Target, a GLPGLI family protein from Flavobacterium: MKKLILIFVLILNLSCSSDTSEVGNELPYFSFLQIDNDKFVNSTEVGKILIYKNQNNAELKFKVLKNKTEKQLESRGDFVNGFTKYFYYDEQRIEMQSTLFAEGDFCCNSSFYLSLKRWPKTFQTNPIVISKDSKFITNIGLVPFVTGIQSAFLDYTEQLIDMTINGVIYNKVRKIDITPNPFPNANWQLPSLKNIYFEQNKGVIGFDDLQNNEWRLQN

Starting minibinder, 68 residues: MKLTKEEQVLFTFIQFVGNMDRAIAKGKSDDFKDGILDHYVSELLKIAGSNRELLQLIKDKFEAYDKR

In silico complex, binder last:
């Protein structure tokens, strides 16, 4: 606890800024680039029910509640002096909720979310440095066997693997290890995960849990 | 059941620590680790609304913990 608090305070100190607000009317904008087009998850429209089956024919179903690409505004303030810095960025956010729970009840329930975004390669607040170069960040999170509790980041430098699921060959797969859930919730009906299989374009095509169930996308 | 702001901050911070610790253990690049930091700072600020509010949430939790 005290070690975590100290790390968190250090993070906030790194974000501290004494700069005045920008006076110009041109905020930096880190838009999606054409080279990003092959990274988006395009096969998952709102309303679709994703079905995962394990080796024992148990099912987990997720309804896609959001798949939206938006221009977002990021702000950082100086916790001492009150200066604020701004930039815009593009983000694709996808949210999928387990059908075991009421629609929109994310506080108690397991969901997948994906956040794919452009971001400044360097951004710091003391001194203020916002690079002109950008980087692509993909985060996969799960709720409440994950939202904020289990998540992973895609490392695009890792080698792609092939997987076959129900006779379908996926060629752009990365296996992503996940931090175990440290806070089991008595209301959870979904398994704790140990890894995710992410296919570039299709999204989450499978995941494995701590009970060695192998969940694979059926549709 | 909704998470309080404090619970959202706590859970988000724990995810940051877990992801950073694993990235360090696997020898991930500095660019990859910076991406983790950038993401979780952004998510924490969305929950709190500002650096000042986020620091206040942490301070209040730290003081309550130390008074136990």
């Amino acid at each position: 606890m005290k070690k975590l608090i100290l790390i968190f305070v250090l993070i906030l100190n790194l974000s501290c800024s004494s700069d005045t607000s920008e006076v110009g009317n041109e905020l930096p904008y880190f838009s999606f680039l054409q080279i990003d087009n092959d990274k988006f998850v395009n096969s998952t429209e709102v309303g679709k029910i994703l079905i995962y089956k394990n080796q024992n024919n148990a099912e987990l179903k997720f309804k896609v509640l959001k798949n939206k690409t938006e221009k977002q505004l990021e702000s950082r303030g100086d916790f001492v002096n009150g200066f604020t810095k701004y930039f815009y960025y593009d983000e694709q956010r996808i949210e999928m909720q387990s059908t075991l729970f009421a629609e929109g009840d994310f506080c108690c329930n397991s969901s997948f979310y994906l956040s794919l975004k452009r971001w400044p390669k360097t951004f710091q607040t003391n001194p203020i440095v916002i690079s002109k170069d950008s980087k692509f960040i993909t985060n996969i999170g799960l709720v409440p066997f994950v939202t904020g509790i289990q998540s992973a980041f895609l490392d695009y430098t890792e080698q792609l693997i092939d997987m076959t699921i129900n006779g379908v060959i996926y060629n752009k797969v990365r296996k992503i290890d996940i931090t175990p859930n440290p806070f089991p919730n008595a209301n959870w009906q979904l398994p704790s995960l140990k890894n995710i299989y992410f296919e570039q374009n299709k999204g989450v095509i499978g995941f494995d849990d701590l009970q060695n169930n192998e969940w694979r996308l059926q549709n | 059941m909704k998470l309080t702001k404090e619970e959202q901050v706590l859970f988000t911070f724990i995810q940051f620590v877990g992801n950073m610790d694993r990235a360090i253990a696997k020898g991930k690049s500095d660019d990859f680790k910076d991406g983790i930091l950038d993401h979780y700072v952004s998510e924490l600020l969305k929950i709190a609304g500002s650096n000042r509010e986020l620091l206040q949430l942490i301070k209040d939790k730290f003081e309550a913990y130390d008074k136990r």

All structures and effects on binding were judged from computer predictions of the interface, and none was measured.

## Step 1: D31->Q and F32->Y

The paired helix 2 mutations D31->Q and F32->Y sent computed binding down. In the starting design, D31 formed a salt bridge with target K121, and F32 lay against target F153 and D155. The variant could not be placed reliably, so its contacts were unknown. Either the lost charge or the added hydroxyl may have been responsible.

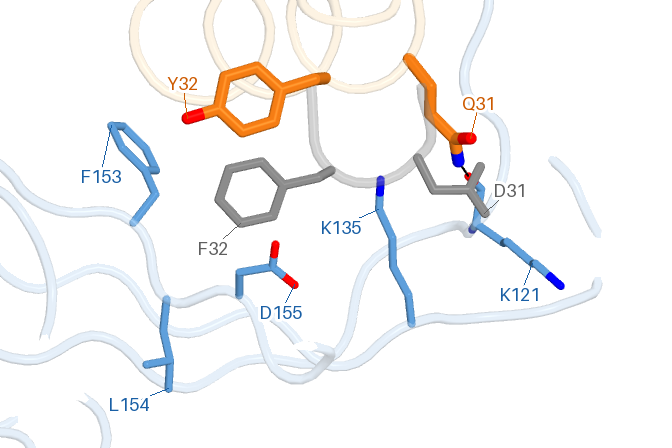
D31->Q and F32->Y near target K121, K135, F153 and D155, with old side chains gray, new ones orange and target residues blue. Dashes in these pictures mark polar contacts in a single prediction; some don't hold up in repeat predictions, and the text doesn't count them.

## Step 2: Y65->H

With Y65->H in helix 3, computed binding stayed about level. Neither ring made a lasting contact with the target, although binder D38 gained a hydrogen bond to target W119. The starting design remained the current lead.

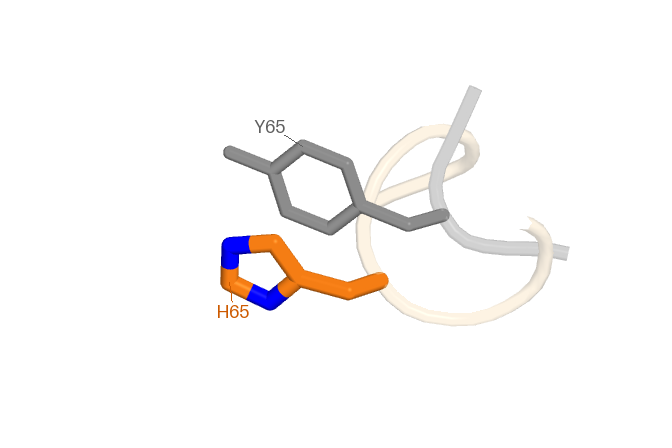
Y65->H, with the old binder laid onto the new pose and no target residue close enough to draw.

## Step 3: D38->Q and L44->D

Computed binding fell when helix 2 received D38->Q and L44->D. D38 had rested on target W119 and paired with K135, while L44 had touched target F8. No dependable arrangement emerged for the variant. Removing a salt bridge and putting a charge beside a phenyl ring were both plausible costs, but their effects could not be separated.

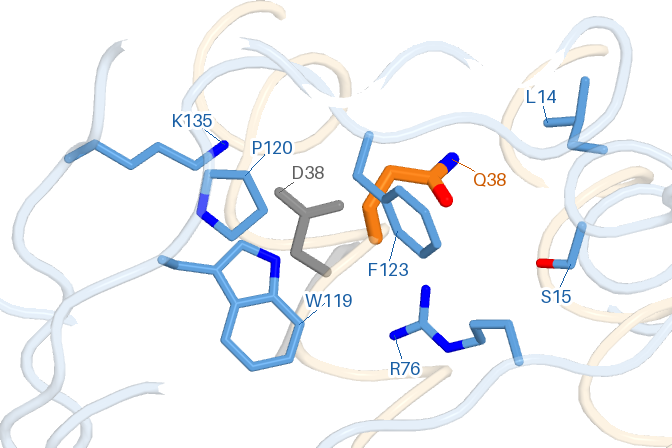
D38->Q near target W119, F123 and K135, with the variant laid onto the earlier design's pose.

## Step 4: N19->Q

Lengthening a helix 1 amide with N19->Q left computed binding essentially unchanged. The pose shifted, and glutamine kept the hydrogen bond to the backbone of target S151 but lost asparagine's contacts with the S151 side chain and F153. Binder D66 newly met target I5. The mutation was not retained.

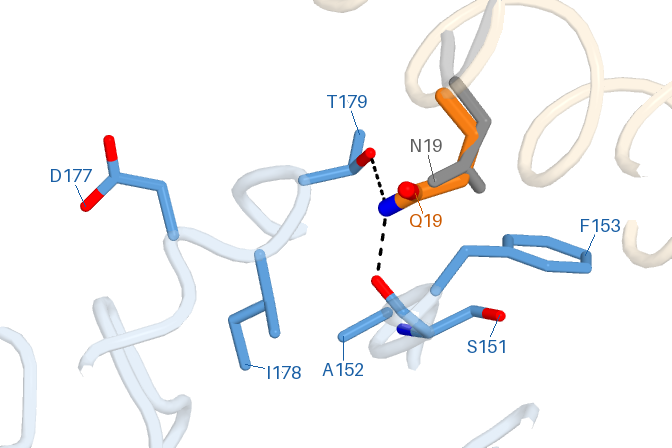
N19->Q beside target S151, F153 and T179.

## Step 5: I14->T and L45->Y

Together, I14->T in helix 1 and L45->Y in helix 2 raised computed binding sharply, and this variant became the current lead. T14 kept isoleucine's contact with target F183 and added P182, whereas Y45 only grazed target R76, against which leucine had packed. The binder also shifted, and its M1 reached target F145. The gain may have reflected this repositioning, and neither mutation could be credited alone.

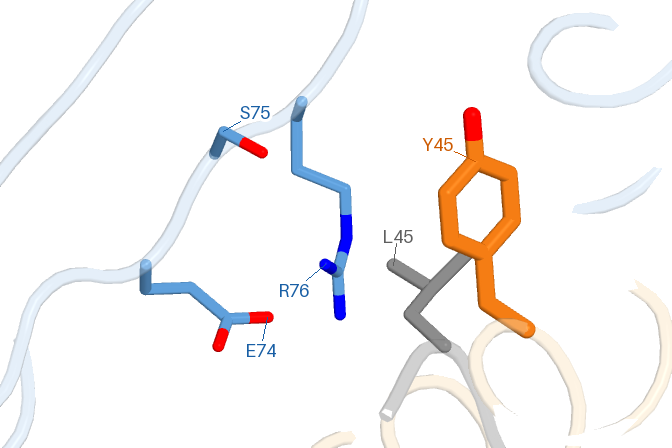
L45->Y beside target E74, S75 and R76.

## Step 6: D38->R

The charge reversal D38->R in helix 2 lowered computed binding and was dropped. Aspartate had packed against and hydrogen bonded to target W119; arginine instead engaged target F123 and its backbone. Binder M20 gained a contact with target M1, but binder M1 left target F145, and binder D31 lost its salt bridge to target K121. A positive charge may have been poorly suited to a region holding target K121 and K135.

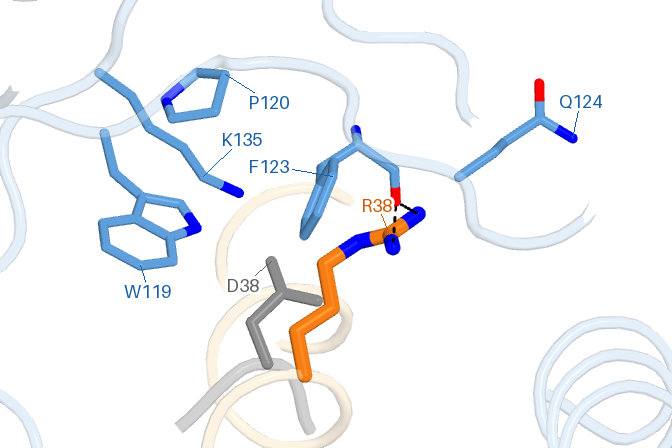
D38->R among target W119, F123 and K135.

## Step 7: F11->A

Computed binding went up with F11->A in helix 1, which was carried forward. Phenylalanine had contacted target G148 and F183, while alanine sat against P182 and F183. Binder L3 and E7 also reached target F183, and binder Q15 hydrogen bonded to the backbone of target P180. Removing the bulky ring probably let the helix settle closer to this target loop.

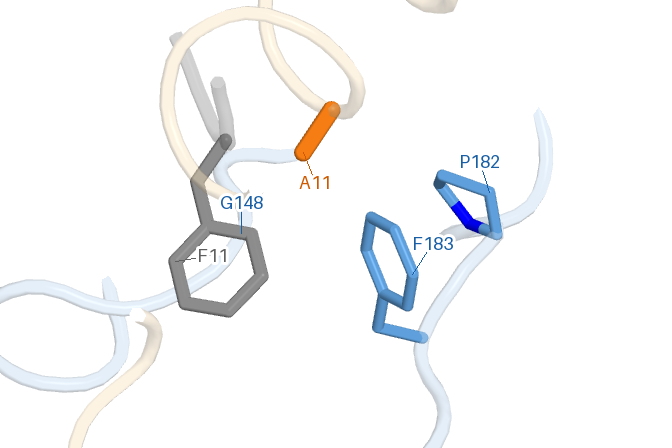
F11->A beside target G148, P182 and F183.

## Step 8: R22->K

R22->K in helix 1 brought computed binding down, and the current lead kept its arginine. Lysine preserved the hydrogen bonds to target T179 and the D177 backbone but no longer packed against D177. The salt bridge from binder K26 to target E158 also disappeared. Positive charge alone seemed insufficient to replace the broad, flat guanidinium group.

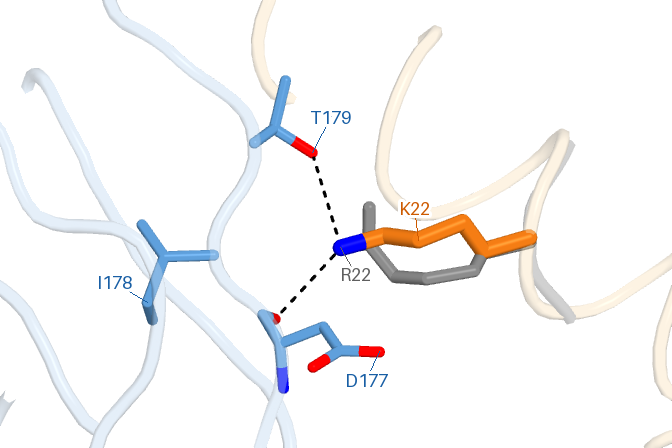
R22->K beside target D177, I178 and T179.

## Step 9: S42->Q

After S42->Q in helix 2, computed binding was about the same. Serine only brushed target E74 and R76, and the longer glutamine added an equally faint contact with W119. Neither was firmly engaged, and serine stayed.

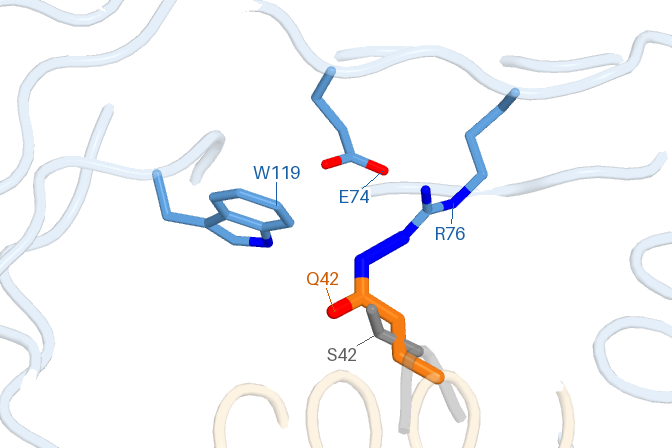
S42->Q near target E74, R76 and W119.

## Step 10: R52->V

The helix 3 mutation R52->V made no appreciable difference to computed binding and was set aside. Neither side chain touched the target consistently, which likely explained the tolerance for a change in both size and charge.

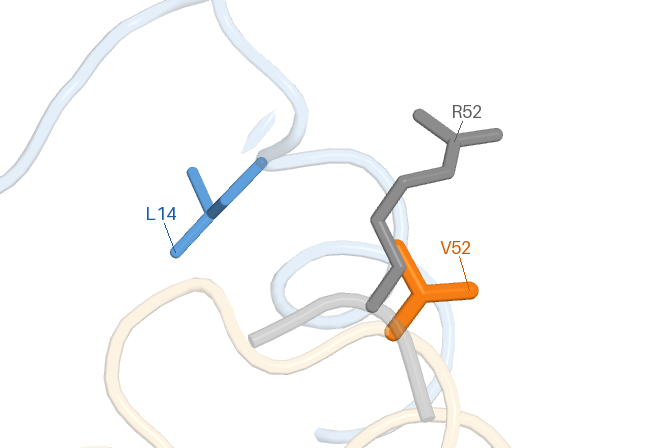
R52->V with target L14.

## Step 11: M1->L

Computed binding held steady with M1->L at the binder's N-terminus. Methionine had skimmed target N185, whereas leucine packed against C107 and N187. Binder L3 meanwhile lost its contact with target F183, possibly offsetting the new packing. The current lead was unchanged.

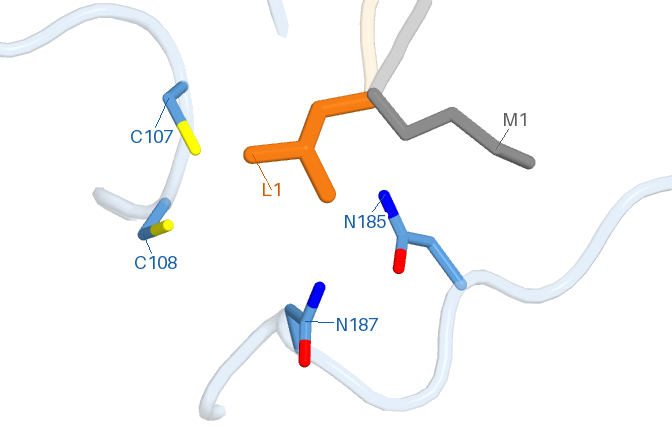
Binder M1->L near target C107, N185 and N187.

## Step 12: L3->Y and N19->T

Combining L3->Y in the N-terminal loop with N19->T in helix 1 reduced computed binding, and neither was kept. Tyrosine lay on target F183 as leucine had. Threonine still touched target F153 but hydrogen bonded to T179 in place of the S151 backbone.

Elsewhere, binder H39 gained a hydrogen bond to target S151, while binder A11, Q15 and K26 lost their respective contacts with target P182, the S151 backbone and E158. These losses suggested a poorer seating of helix 1, which either mutation could have caused.

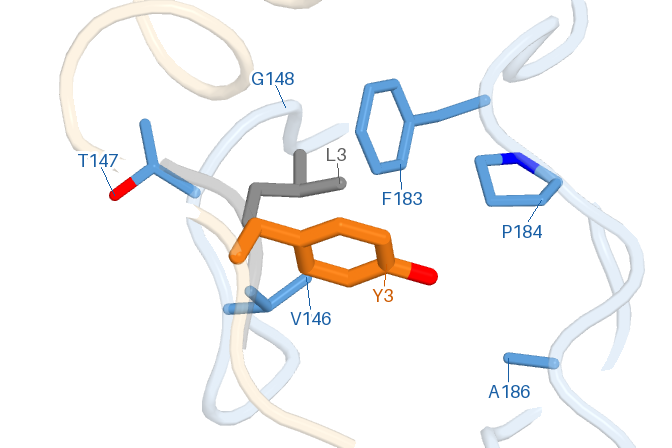
L3->Y near target G148, F183 and P184.

## Step 13: Y40->H

Y40->H in helix 2 moved computed binding up and joined the current lead. Like tyrosine, histidine hydrogen bonded to target S151 and packed against F153, so the local contacts did not explain the gain. Farther away, binder L3, Q8 and A11 all picked up target I149, while L3 left target F183 and binder D31 lost a backbone hydrogen bond to target K135. The smaller ring may have allowed a better overall fit.

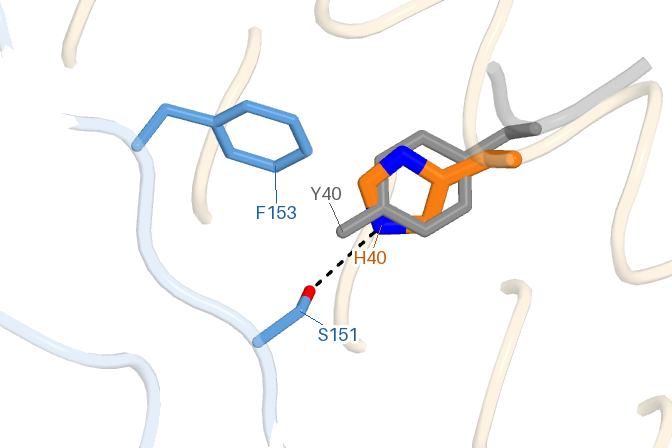
Y40->H beside target S151 and F153.

## Step 14: K59->H

Little happened to computed binding with K59->H in helix 3. A glancing contact with target V9 gave way to one with L10, consistent with a peripheral position. Lysine was retained.

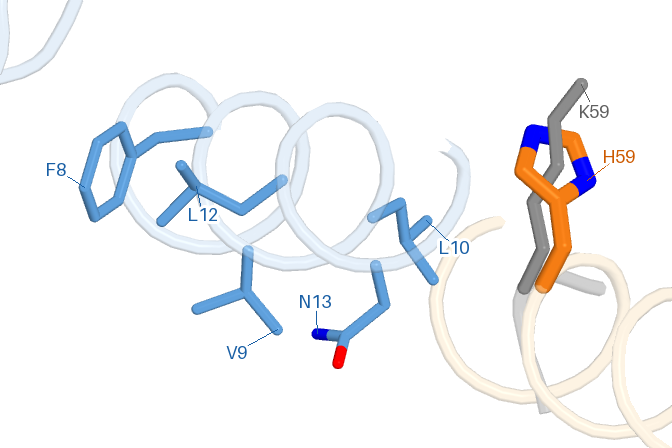
K59->H near target V9 and L10.

## Step 15: L55->F

L55->F, also in helix 3, left computed binding roughly where it was. Leucine had no stable target contact in the current lead, and the larger phenylalanine reached target L12. This added hydrophobic contact brought no evident benefit, and the mutation was not adopted.

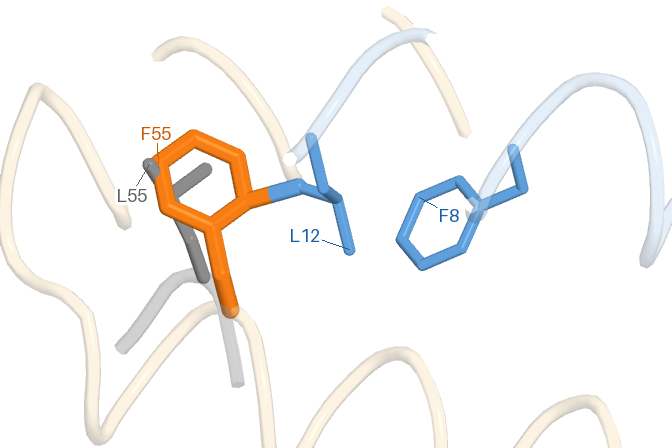
L55->F near target F8 and L12.

## Step 16: R22->K

When R22->K was made in the design carrying H40, computed binding went down again. Lysine kept the hydrogen bonds to target T179 and the D177 backbone but lost arginine's packing against D177 and I178. Binder M1 also parted from target F145. The repeated loss supported a role for arginine's shape, and R22 remained.

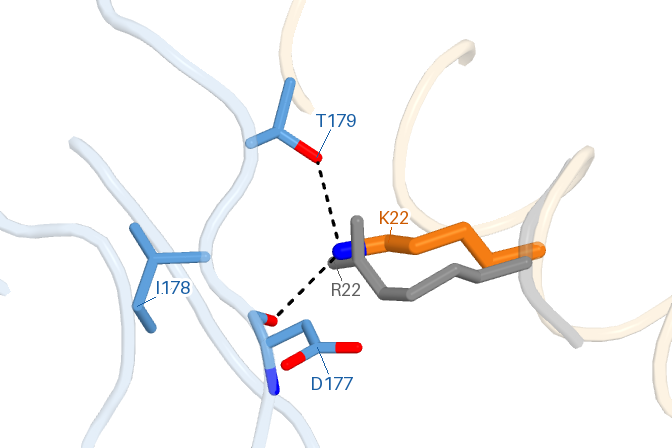
R22->K in the H40 design, beside target D177, I178 and T179.

## The best design and what the predictions favored

The best design carried F11->A, I14->T, Y40->H and L45->Y. Its computed binding was far above that of the start, and its interface was predicted with confidence.

Final sequence: MKLTKEEQVLATFTQFVGNMDRAIAKGKSDDFKDGILDHHVSELYKIAGSNRELLQLIKDKFEAYDKR

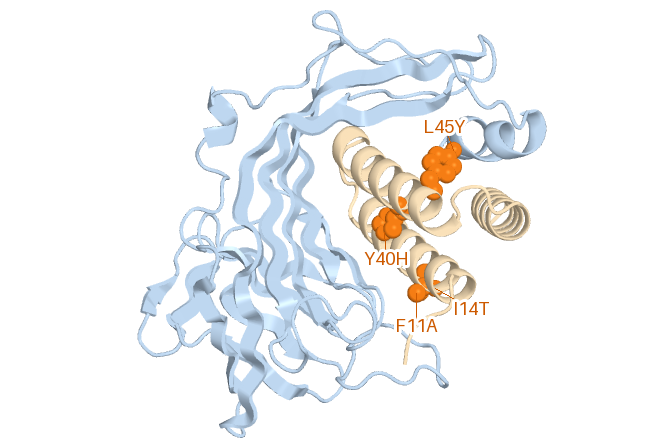
The final complex, with the target pale blue, the binder pale orange and side chains that differ from the start as orange spheres.

The modelled interface centered on the target strand bearing S151 and F153, met by binder Q15, N19, F32, I36, H39 and H40. The predictions favored hydrogen bonding groups toward S151 and rings or nonpolar side chains around F153, with histidine preferred to tyrosine at binder position 40. Near target I149 and P182, they favored a small residue at binder position 11, along with T14, which was tested only together with Y45.

Charged binder residues flanked this center: R22 and K26 met target D177, K28 met target D155 and E158, and D31 and D38 paired with target K121 and K135. The helix 3 mutations offered no computed gain. Overall, the predictions favored keeping arginine at 22 and aspartate at 38, and avoiding phenylalanine at 11, lysine at 22 and arginine at 38. They also weighed against the paired mutations tried at 31 and 32, 38 and 44, and 3 and 19, whose individual effects remained unresolved.